User: What surface of the target does this binder cover?

Reply: The target is an L-PSP family endoribonuclease from Desulfovibrio vulgaris. The binder, a nanobody, is modelled over a patch formed by the target's N-terminal stretch, the end of a helix with the loop that follows it, and the C-terminus. Every structure and outcome here is computed rather than measured, with each effect judged by comparing predicted interfaces.

User: These are the starting sequences.

Target: MADRYPILPGGAPAPVAPYSPGMVCGSFLFVSGQLPLDAATGVLIEGDIRERTRQALRNMQAVVRAAGCELSCAVRVNIYLADMNDFAAVNEVYKTFFCKPYPARTAIQAAALPLGSDILIDGIFAL

Nanobody: EVQLVESGGGVVQPGGSLRLSCVASRIILGLVLTAWYRQTPGNQRDWLATINIRTRKGYADSVKGRFTVSRDNAKNTVYLQMNSLRPEDTALYYCRDFRHDYWGQGTLVTVSS

Co-folded model of the target and the binder:
């Protein structure tokens, strides 16, 4: 019996890069940093920061649902931004995906994000 | 060895309902994540629903509102209740144990007039 095991969104094949979209250990799900990738193509979507935040959160939802939960299971969320001036817009979208009680959260501005993205979101969920 | 056995498939008219069962041996389904998938010929298996150890659930958009996953711990069985069936739901249905990455043999559902 494995002590930890991976979760893939929607039954998709494992990524070719060396990470798991989700990893379960005990009663916790660890979700990798989600970029605003189109789920079908794997390419960063176009649009403004609000649209990309929605997409990153939908990508997170897909992993969480495959593990048998919803974003309401979140206990920790980290938000990484290319530009902290985007934070207010990100919060407006974020509040449409989460309900009270809110998860613990950190938001920071990073020097660079993968693929030149302007947002990356990860989280920890209680199953 | 861990074994998962699906049953309850059959032929049903559009709009009908079926309940699938997944019975496990040598593993307690209340202690693992159990998911349902389906597969049509020539295609990859599509994830449908997962029930977790605390009986929380996640659904694919294509079935949300029509399908319900549940668990009976006394019978060590996970169910998939399928309502409002459509011809595109015709497929071989599998259950999966994520911890052991084991699949059952599948049970066939055919939705046709």
């Amino acid at each position: 019996m494995a002590d930890r095991y991976p979760i893939l969104p929607g039954g998709a094949p494992a990524p070719v890069a060396p990470y798991s979209p989700g990893m379960v250990c005990g009663s916790f799900l660890f979700v990798s940093g989600q970029l605003p990738l189109d789920a079908a193509t794997g390419v960063l979507i176009e649009g403004d920061i609000r649209e990309r935040t929605r997409q990153a959160l939908r990508n997170m939802q897909a992993v969480v649902r495959a593990a048998g939960c919803e974003l309401s299971c979140a206990v920790r969320v980290n938000i990484y931004l290319a530009d902290m001036n985007d934070f207010a817009a990100v919060n407006e979208v974020y509040k449409t995906f989460f309900c009270k009680p809110y998860p613990a959260r950190t938001a920071i501005q990073a020097a660079a994000l993968p693929l030149g993205s302007d947002i990356l979101i990860d989280g920890i969920f209680a199953l | 060895e861990v074994q998962l056995v699906e049953s309850g498939g059959g032929v049903v008219q559009p709009g009908g309902s079926l309940r699938l069962s997944c019975v496990a041996s040598r593993i307690i389904l209340g202690l693992v994540l159990t998911a349902w998938y389906r597969q049509t010929p020539g295609n990859q298996r599509d994830w449908l629903a997962t029930i977790n150890i605390r009986t929380r659930k996640g659904y694919a958009d294509s079935v949300k509102g029509r399908f319900t996953v549940s668990r009976d711990n006394a019978k060590n069985t996970v169910y998939l209740q399928m309502n409002s069936l459509r011809p595109e739901d015709t497929a071989l249905y599998y259950c999966r144990d994520f911890r052991h990455d084991y699949w059952g043999q599948g049970t066939l559902v055919t939705v046709s007039s």

Numbering runs sequentially along each chain, with no antibody scheme. Each mutant is compared with the template, the best design so far, and all swaps are in the nanobody. What do T50S and G58M do in CDR2?

Reply: The mutant ranks far worse, with no reliable binding pose. In the template, Thr50 hydrogen-bonds to the backbone of the target's Ala66 and nestles against Ala66, Ala67 and Gly68, while Gly58 only grazes the surface. Serine lacks threonine's methyl group and methionine needs room, so either could spoil the fit.

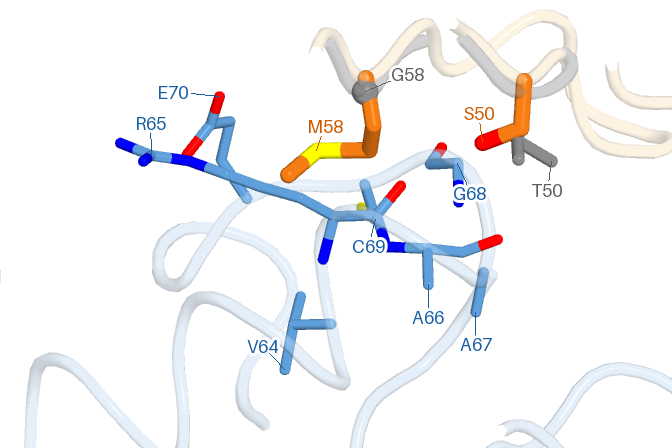
T50S and G58M overlaid on the template's pose near target Arg65 to Gly68, with old side chains gray, new ones orange and target residues blue. Here and below, any dashes link polar atoms that lie close in one sampled model; the discussion ignores those that don't recur across predictions.

User: What about R56Q in CDR2 with R99W in CDR3?

Reply: This pair ranks far worse and cannot be placed confidently. Arg56 lies against the target's Cys69 and Cys73 and hydrogen-bonds to the Ala126 backbone; Arg99 rests on the target's Met1 and Tyr5. Both swaps remove a long, positive side chain, and their effects cannot be separated.

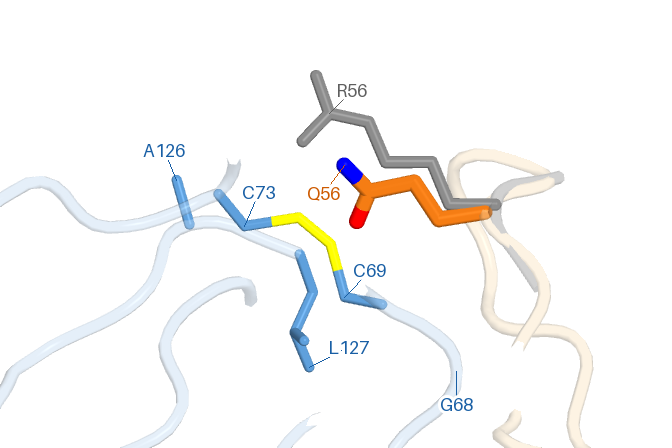
R56Q overlaid on the template's pose beside target Cys69, Cys73 and Ala126.

User: And L33R in CDR1 with N52D in CDR2?

Reply: The ranking is far worse, and the pose is uncertain. Leu33 touches the target's Ala67 and Leu127, a nonpolar setting that probably suits arginine poorly. Asn52 hydrogen-bonds to the target's Gly68 backbone, and aspartate could not donate a hydrogen as the amide can.

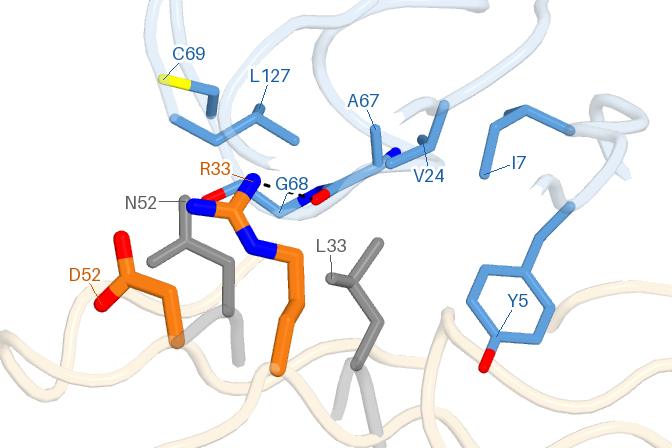
L33R and N52D near target Ala67, Gly68 and Leu127.

User: How does T50W fare with F98Y in CDR3?

Reply: It ranks far worse, without a dependable pose. Tryptophan may be too large for Thr50's place against the target's helix end. Phe98 leans on the target's Tyr5 and Ile7, and tyrosine would bring a hydroxyl to that hydrophobic contact.

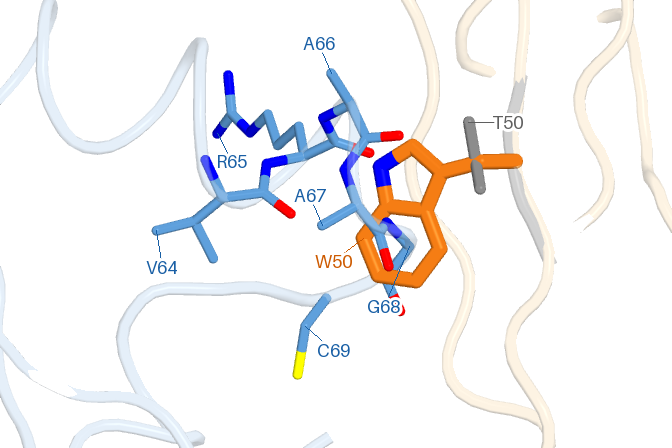
T50W overlaid on the template's pose at target Ala66, Ala67 and Gly68.

User: What happens with L33F and T50M?

Reply: Together they rank far worse, leaving the binder's placement unclear. Leu33 and Thr50 both touch the target's Ala67, so enlarging them may crowd one spot. Methionine also lacks the hydroxyl that suits threonine to hydrogen bonding with the target's backbone.

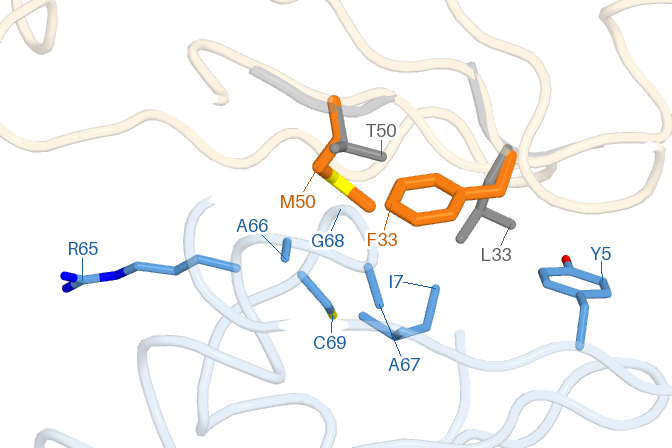
T50M and L33F overlaid on the template's pose around target Ala67.

User: Suppose I27L in CDR1 is paired with R56F?

Reply: That mutant ranks far worse, and no trustworthy complex emerges. The binder's Ile27 only brushes the target's Met1, and leucine is a mild change. Phenylalanine cannot make Arg56's side-chain hydrogen bonds, so it seems the likelier cause, though it is not tested alone.

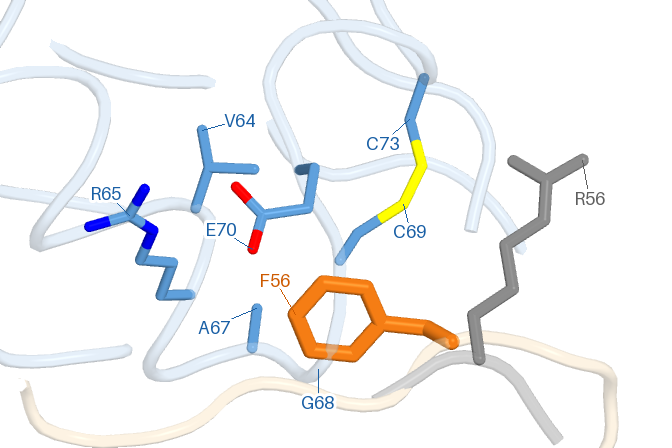
R56F overlaid on the template's pose near target Cys69 and Cys73.

User: How about L33F with G58Y?

Reply: These swaps rank far worse, with the docking unresolved. One ring replaces Leu33 beside the target's Ala67 and Leu127. The other replaces Gly58, which skims the target's Arg65, Gly68 and Cys69. Glycine's faint contact may reflect a narrow gap with little room to fill.

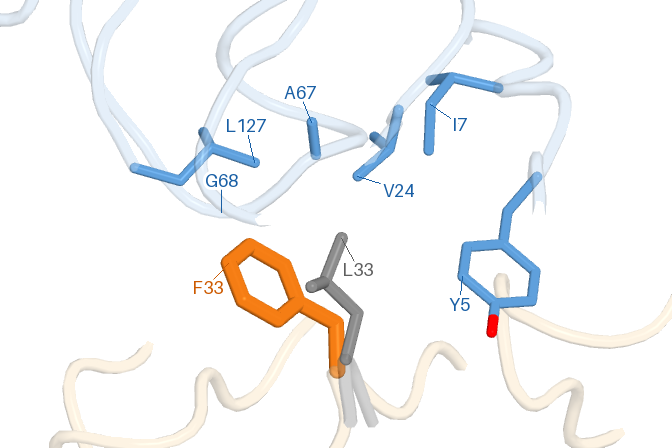
L33F among target Tyr5, Ala67 and Leu127.

User: And G58Y with F98V?

Reply: Far worse is how this one ranks, with no credible pose. Tyrosine raises the same crowding concern at binder position 58, and valine may be too short to reach the target's Tyr5 and Ile7 as Phe98 does.

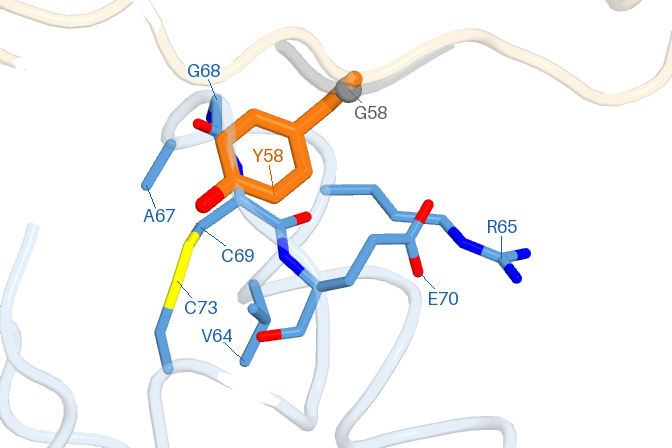
G58Y overlaid on the template's pose near target Arg65, Gly68 and Cys69.

User: What do L33I and G58A do?

Reply: The mutant ranks better and becomes the template. Ile33 keeps leucine's contact with the target's Ala67 and trades Leu127 for Tyr5. Ala58 settles against the target's Arg65 and Gly68, which glycine only skimmed. Elsewhere, the binder's Tyr37 reaches target Gly10 and its Arg56 reaches target Leu127, while its Lys57 loses a backbone hydrogen bond to target Gly68. A reshaped aliphatic group and an added methyl plausibly tighten the fit, though neither can take the credit alone.

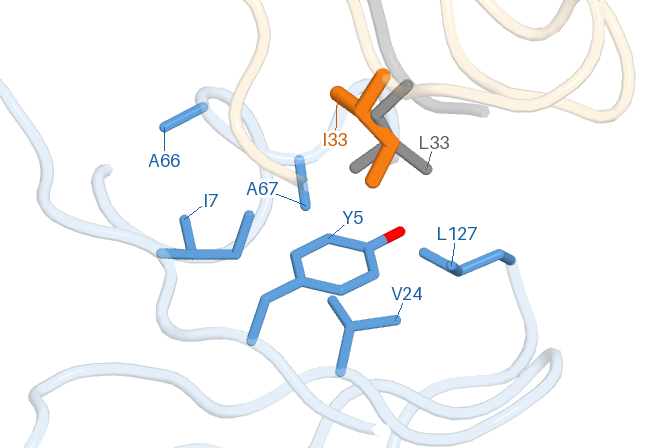
L33I among target Tyr5, Ala67 and Leu127.

User: What about G30R in CDR1 with K57T in CDR2?

Reply: It ranks about the same, so the template stays. Binder position 30 has no lasting contact as glycine or arginine, and position 57 just grazes the target's Gly68 as lysine or threonine. The binder's Asn52 gains a hydrogen bond to the target's Ala67 backbone, while its Tyr37 leaves target Gly10. Both swapped side chains appear peripheral.

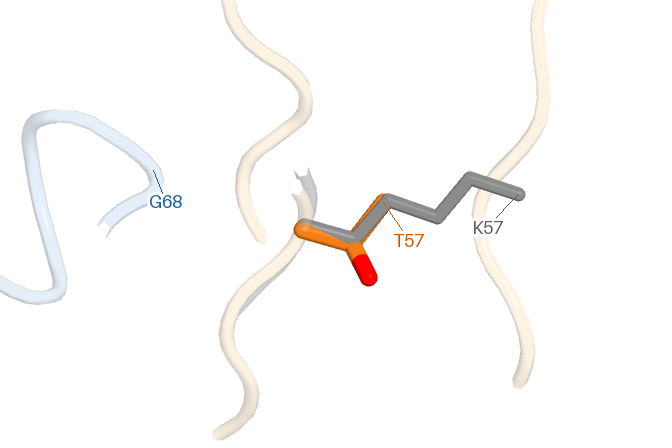
K57T beside target Gly68.

User: How do N52I and F98M compare?

Reply: They rank far worse, and the predicted pose is unreliable. Isoleucine has no amide to reproduce Asn52's hydrogen bond to the target's Gly68. Methionine keeps binder position 98 hydrophobic, but a flexible chain may cover the target's Tyr5 and Ile7 less well than a ring.

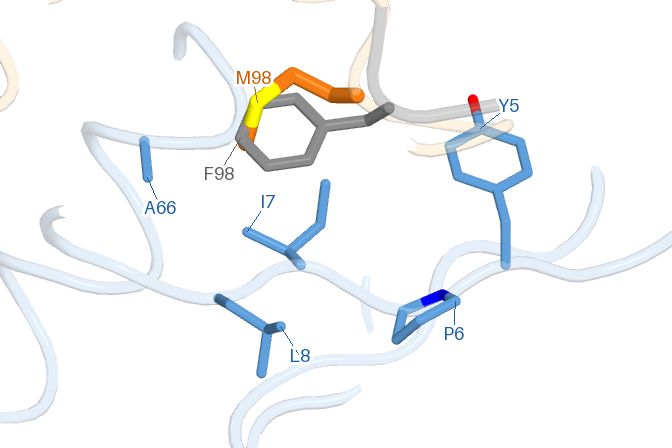
F98M overlaid on the template's pose near target Tyr5 and Ile7.

User: And I33R with A58K?

Reply: The result ranks far worse, with no convincing placement. Long, positive side chains replace compact nonpolar ones: Ile33 against the target's Tyr5 and Ala67, and Ala58 against its Arg65 and Gly68. Crowding is plausible at both, and lysine might also be repelled by that Arg65.

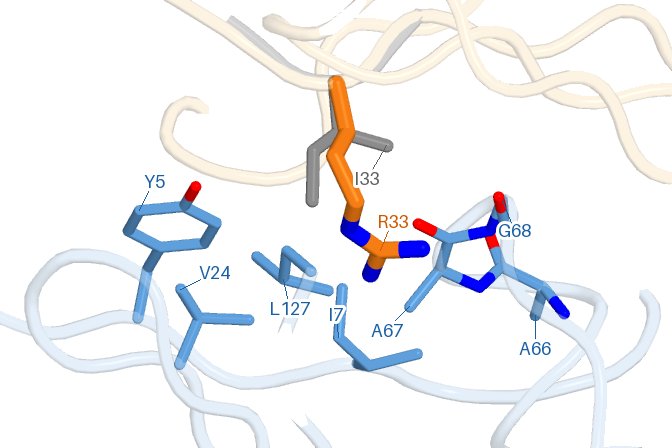
I33R overlaid on the template's pose near target Tyr5 and Ala67.

User: What comes of N52F with F98Y?

Reply: This combination ranks far worse and has no settled pose. Phenylalanine puts a nonpolar ring where Asn52 hydrogen-bonds to the target's Gly68. Tyrosine again alters Phe98's contact with the target's Tyr5 and Ile7, but both mutants carrying it have another disruptive candidate, so its own effect is unknown.

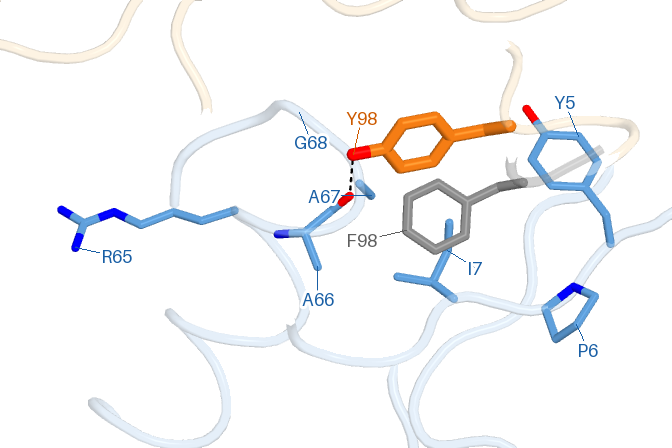
F98Y near target Tyr5, Ile7 and Ala66.

User: How about N52D with R99M?

Reply: It ranks far worse, with the complex left in doubt. Aspartate matches Asn52's shape but may suit the target's Gly68 backbone poorly as a charged acceptor. Arg99 in this template touches the target's Met1 and Tyr5 and hydrogen-bonds to the Ala2 backbone; methionine retains much of its length but none of its charge.

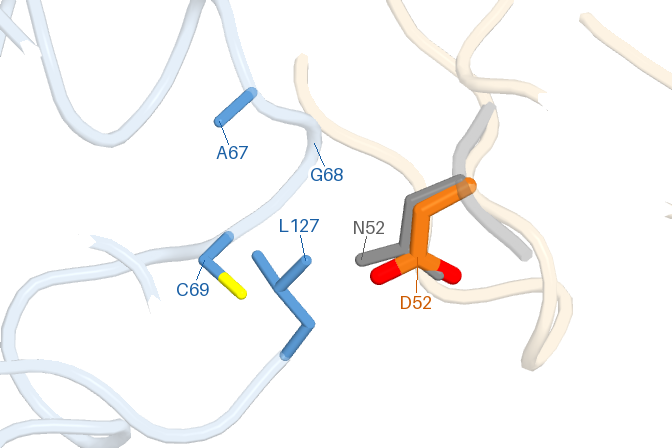
N52D overlaid on the template's pose beside target Gly68.

User: What do V32S in CDR1 and R54N in CDR2 do?

Reply: This mutant ranks better and takes over as the template. Binder position 32 has no persistent target contact before or after. Asn54 keeps arginine's contact with the target's terminal Leu127 and adds a hydrogen bond to its backbone, which a short amide seems well placed to make. Further off, the binder's Tyr37 and Arg96 gain hydrogen bonds to the backbone of target Pro9 and Leu8, respectively. Its Arg99 leaves target Met1 and Ala2 for a salt bridge with Asp3. Serine could contribute indirectly by reshaping CDR1, so the gain belongs to the pair.

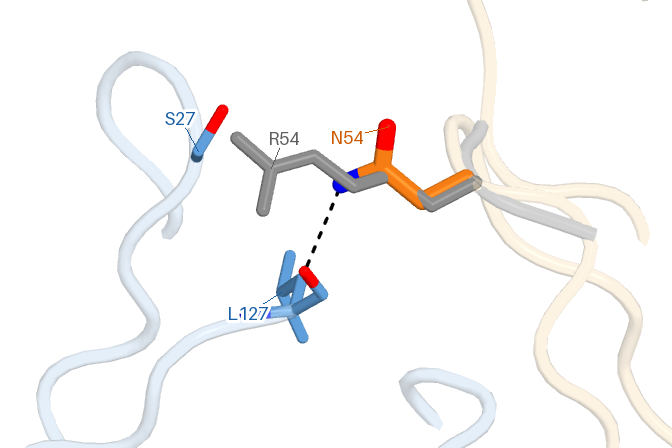
R54N near target Ser27 and Leu127.

User: And I53R in CDR2 with R96K in CDR3?

Reply: The pair ranks worse. Arg53 gains a hydrogen bond to the backbone of the target's Gly26, which isoleucine only brushed. Lys96, however, loses arginine's hydrogen bond to target Leu8 and finds no stable contact. The binder's Tyr37 also loses its bonds to target Leu8 and Pro9, and its Asn52 sits less closely on target Gly68. These losses seem to outweigh the gains, which include a bond from the binder's Arg56 to the target's Ala126 backbone.

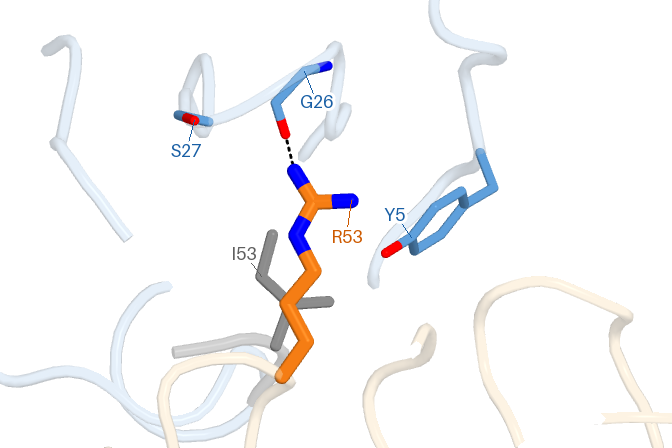
I53R near target Tyr5, Gly26 and Ser27.

User: What about F98L with R99K?

Reply: The ranking is essentially unchanged, and the template is kept. Leu98 only skims the target's Tyr5 and Ile7, while Lys99 preserves the salt bridge with target Asp3 and the contact with Tyr5. The binder's Tyr37 and Arg96 lose their backbone hydrogen bonds. New contacts may compensate: the binder's Trp47 meets target Gly10, its Ile53 meets target Ser27, and its Lys57 bonds backbone to backbone with target Gly68.

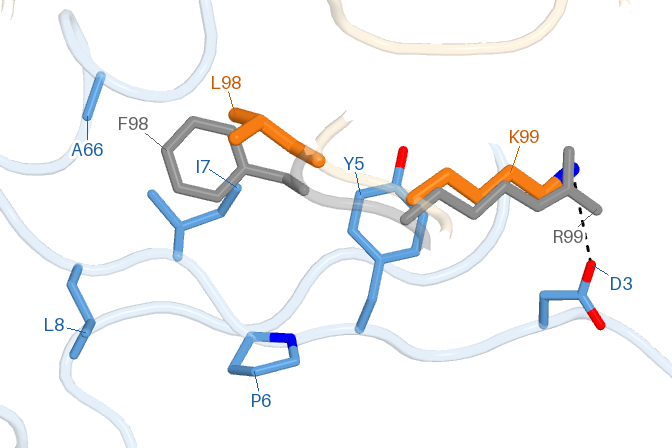
F98L and R99K near target Asp3, Tyr5 and Ile7.

User: How do N54Q and Y59K fare in CDR2?

Reply: They rank worse. Gln54 still touches the target's Leu127 but loses the hydrogen bond to its backbone, perhaps because the extra methylene misplaces the amide. Binder position 59 only grazes the target's Arg65 either way, although lysine brings a like charge near it. The binder's Lys57 regains its backbone bond to target Gly68, apparently without making up the difference.

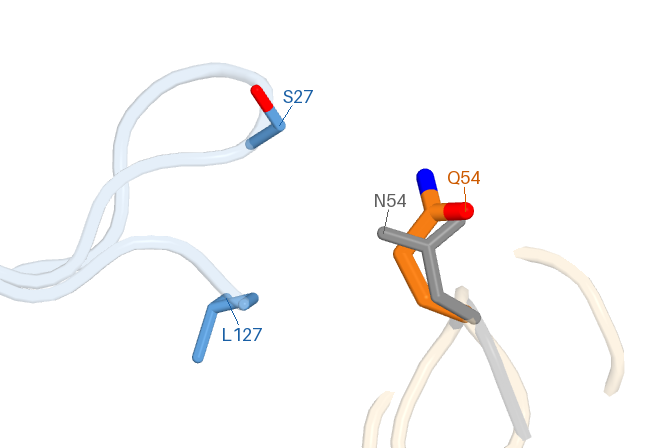
N54Q near target Ser27 and Leu127.

User: And T50D with R56L?

Reply: That mutant ranks far worse, with no pose that can be trusted. Aspartate would put a negative charge in Thr50's close fit against the target's Ala66 to Gly68, probably at a cost. Leucine shortens and neutralizes Arg56, which in this template rests on the target's Cys73.

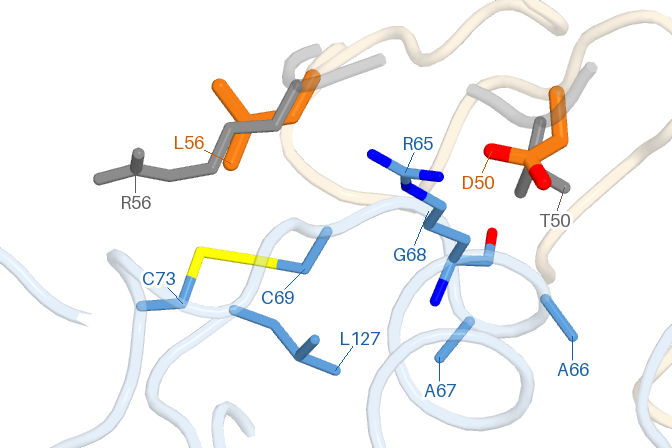
T50D and R56L overlaid on the template's pose near target Ala66, Gly68 and Cys73.

User: Which design is best overall?

Reply: The template carrying V32S, L33I, R54N and G58A. It ranks far better than the start and has a confidently predicted interface, though whether it really binds is unknown.

Final nanobody: EVQLVESGGGVVQPGGSLRLSCVASRIILGLSITAWYRQTPGNQRDWLATININTRKAYADSVKGRFTVSRDNAKNTVYLQMNSLRPEDTALYYCRDFRHDYWGQGTLVTVSS

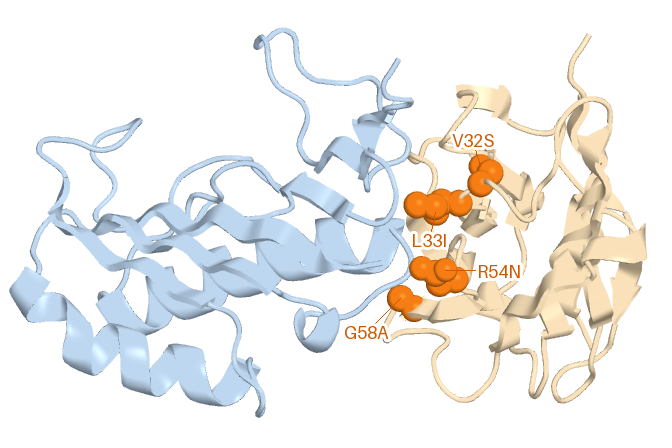
The whole final complex, with the target pale blue, the binder pale orange and the side chains that differ from the start as orange spheres.

User: What does this target want from a binder?

Reply: The predictions favor compact side chains around the target's helix end. The binder's Thr50 and Asn52 hydrogen-bond to the backbone of target Ala66 and Gly68, flanked by aliphatic Ile33 and small Ala58. The framework adds Trp47 against target Arg65 and Ala66, and Asp61 in a salt bridge with that Arg65. Toward the target's C-terminus, they favor a short amide at binder position 54 for the Leu127 backbone, with Arg56 retained against target Cys73.

Along the target's N-terminal stretch, they favor a hydrophobic residue at binder position 98 for Tyr5 and Ile7, and a positive one at 99 for Asp3; leucine and lysine together do about as well as phenylalanine and arginine. The binder's Tyr37 and Arg96 bond to the target's backbone around Leu8 and Pro9, and its Trp103 rests on target Gly11.

The predictions argue against aromatic, long or charged side chains at binder positions 33 and 58, replacing Thr50, Asn52 or Arg56, and removing the charge at 99. Since every swap comes paired with another, these are patterns across mutants, and no single position's effect is isolated.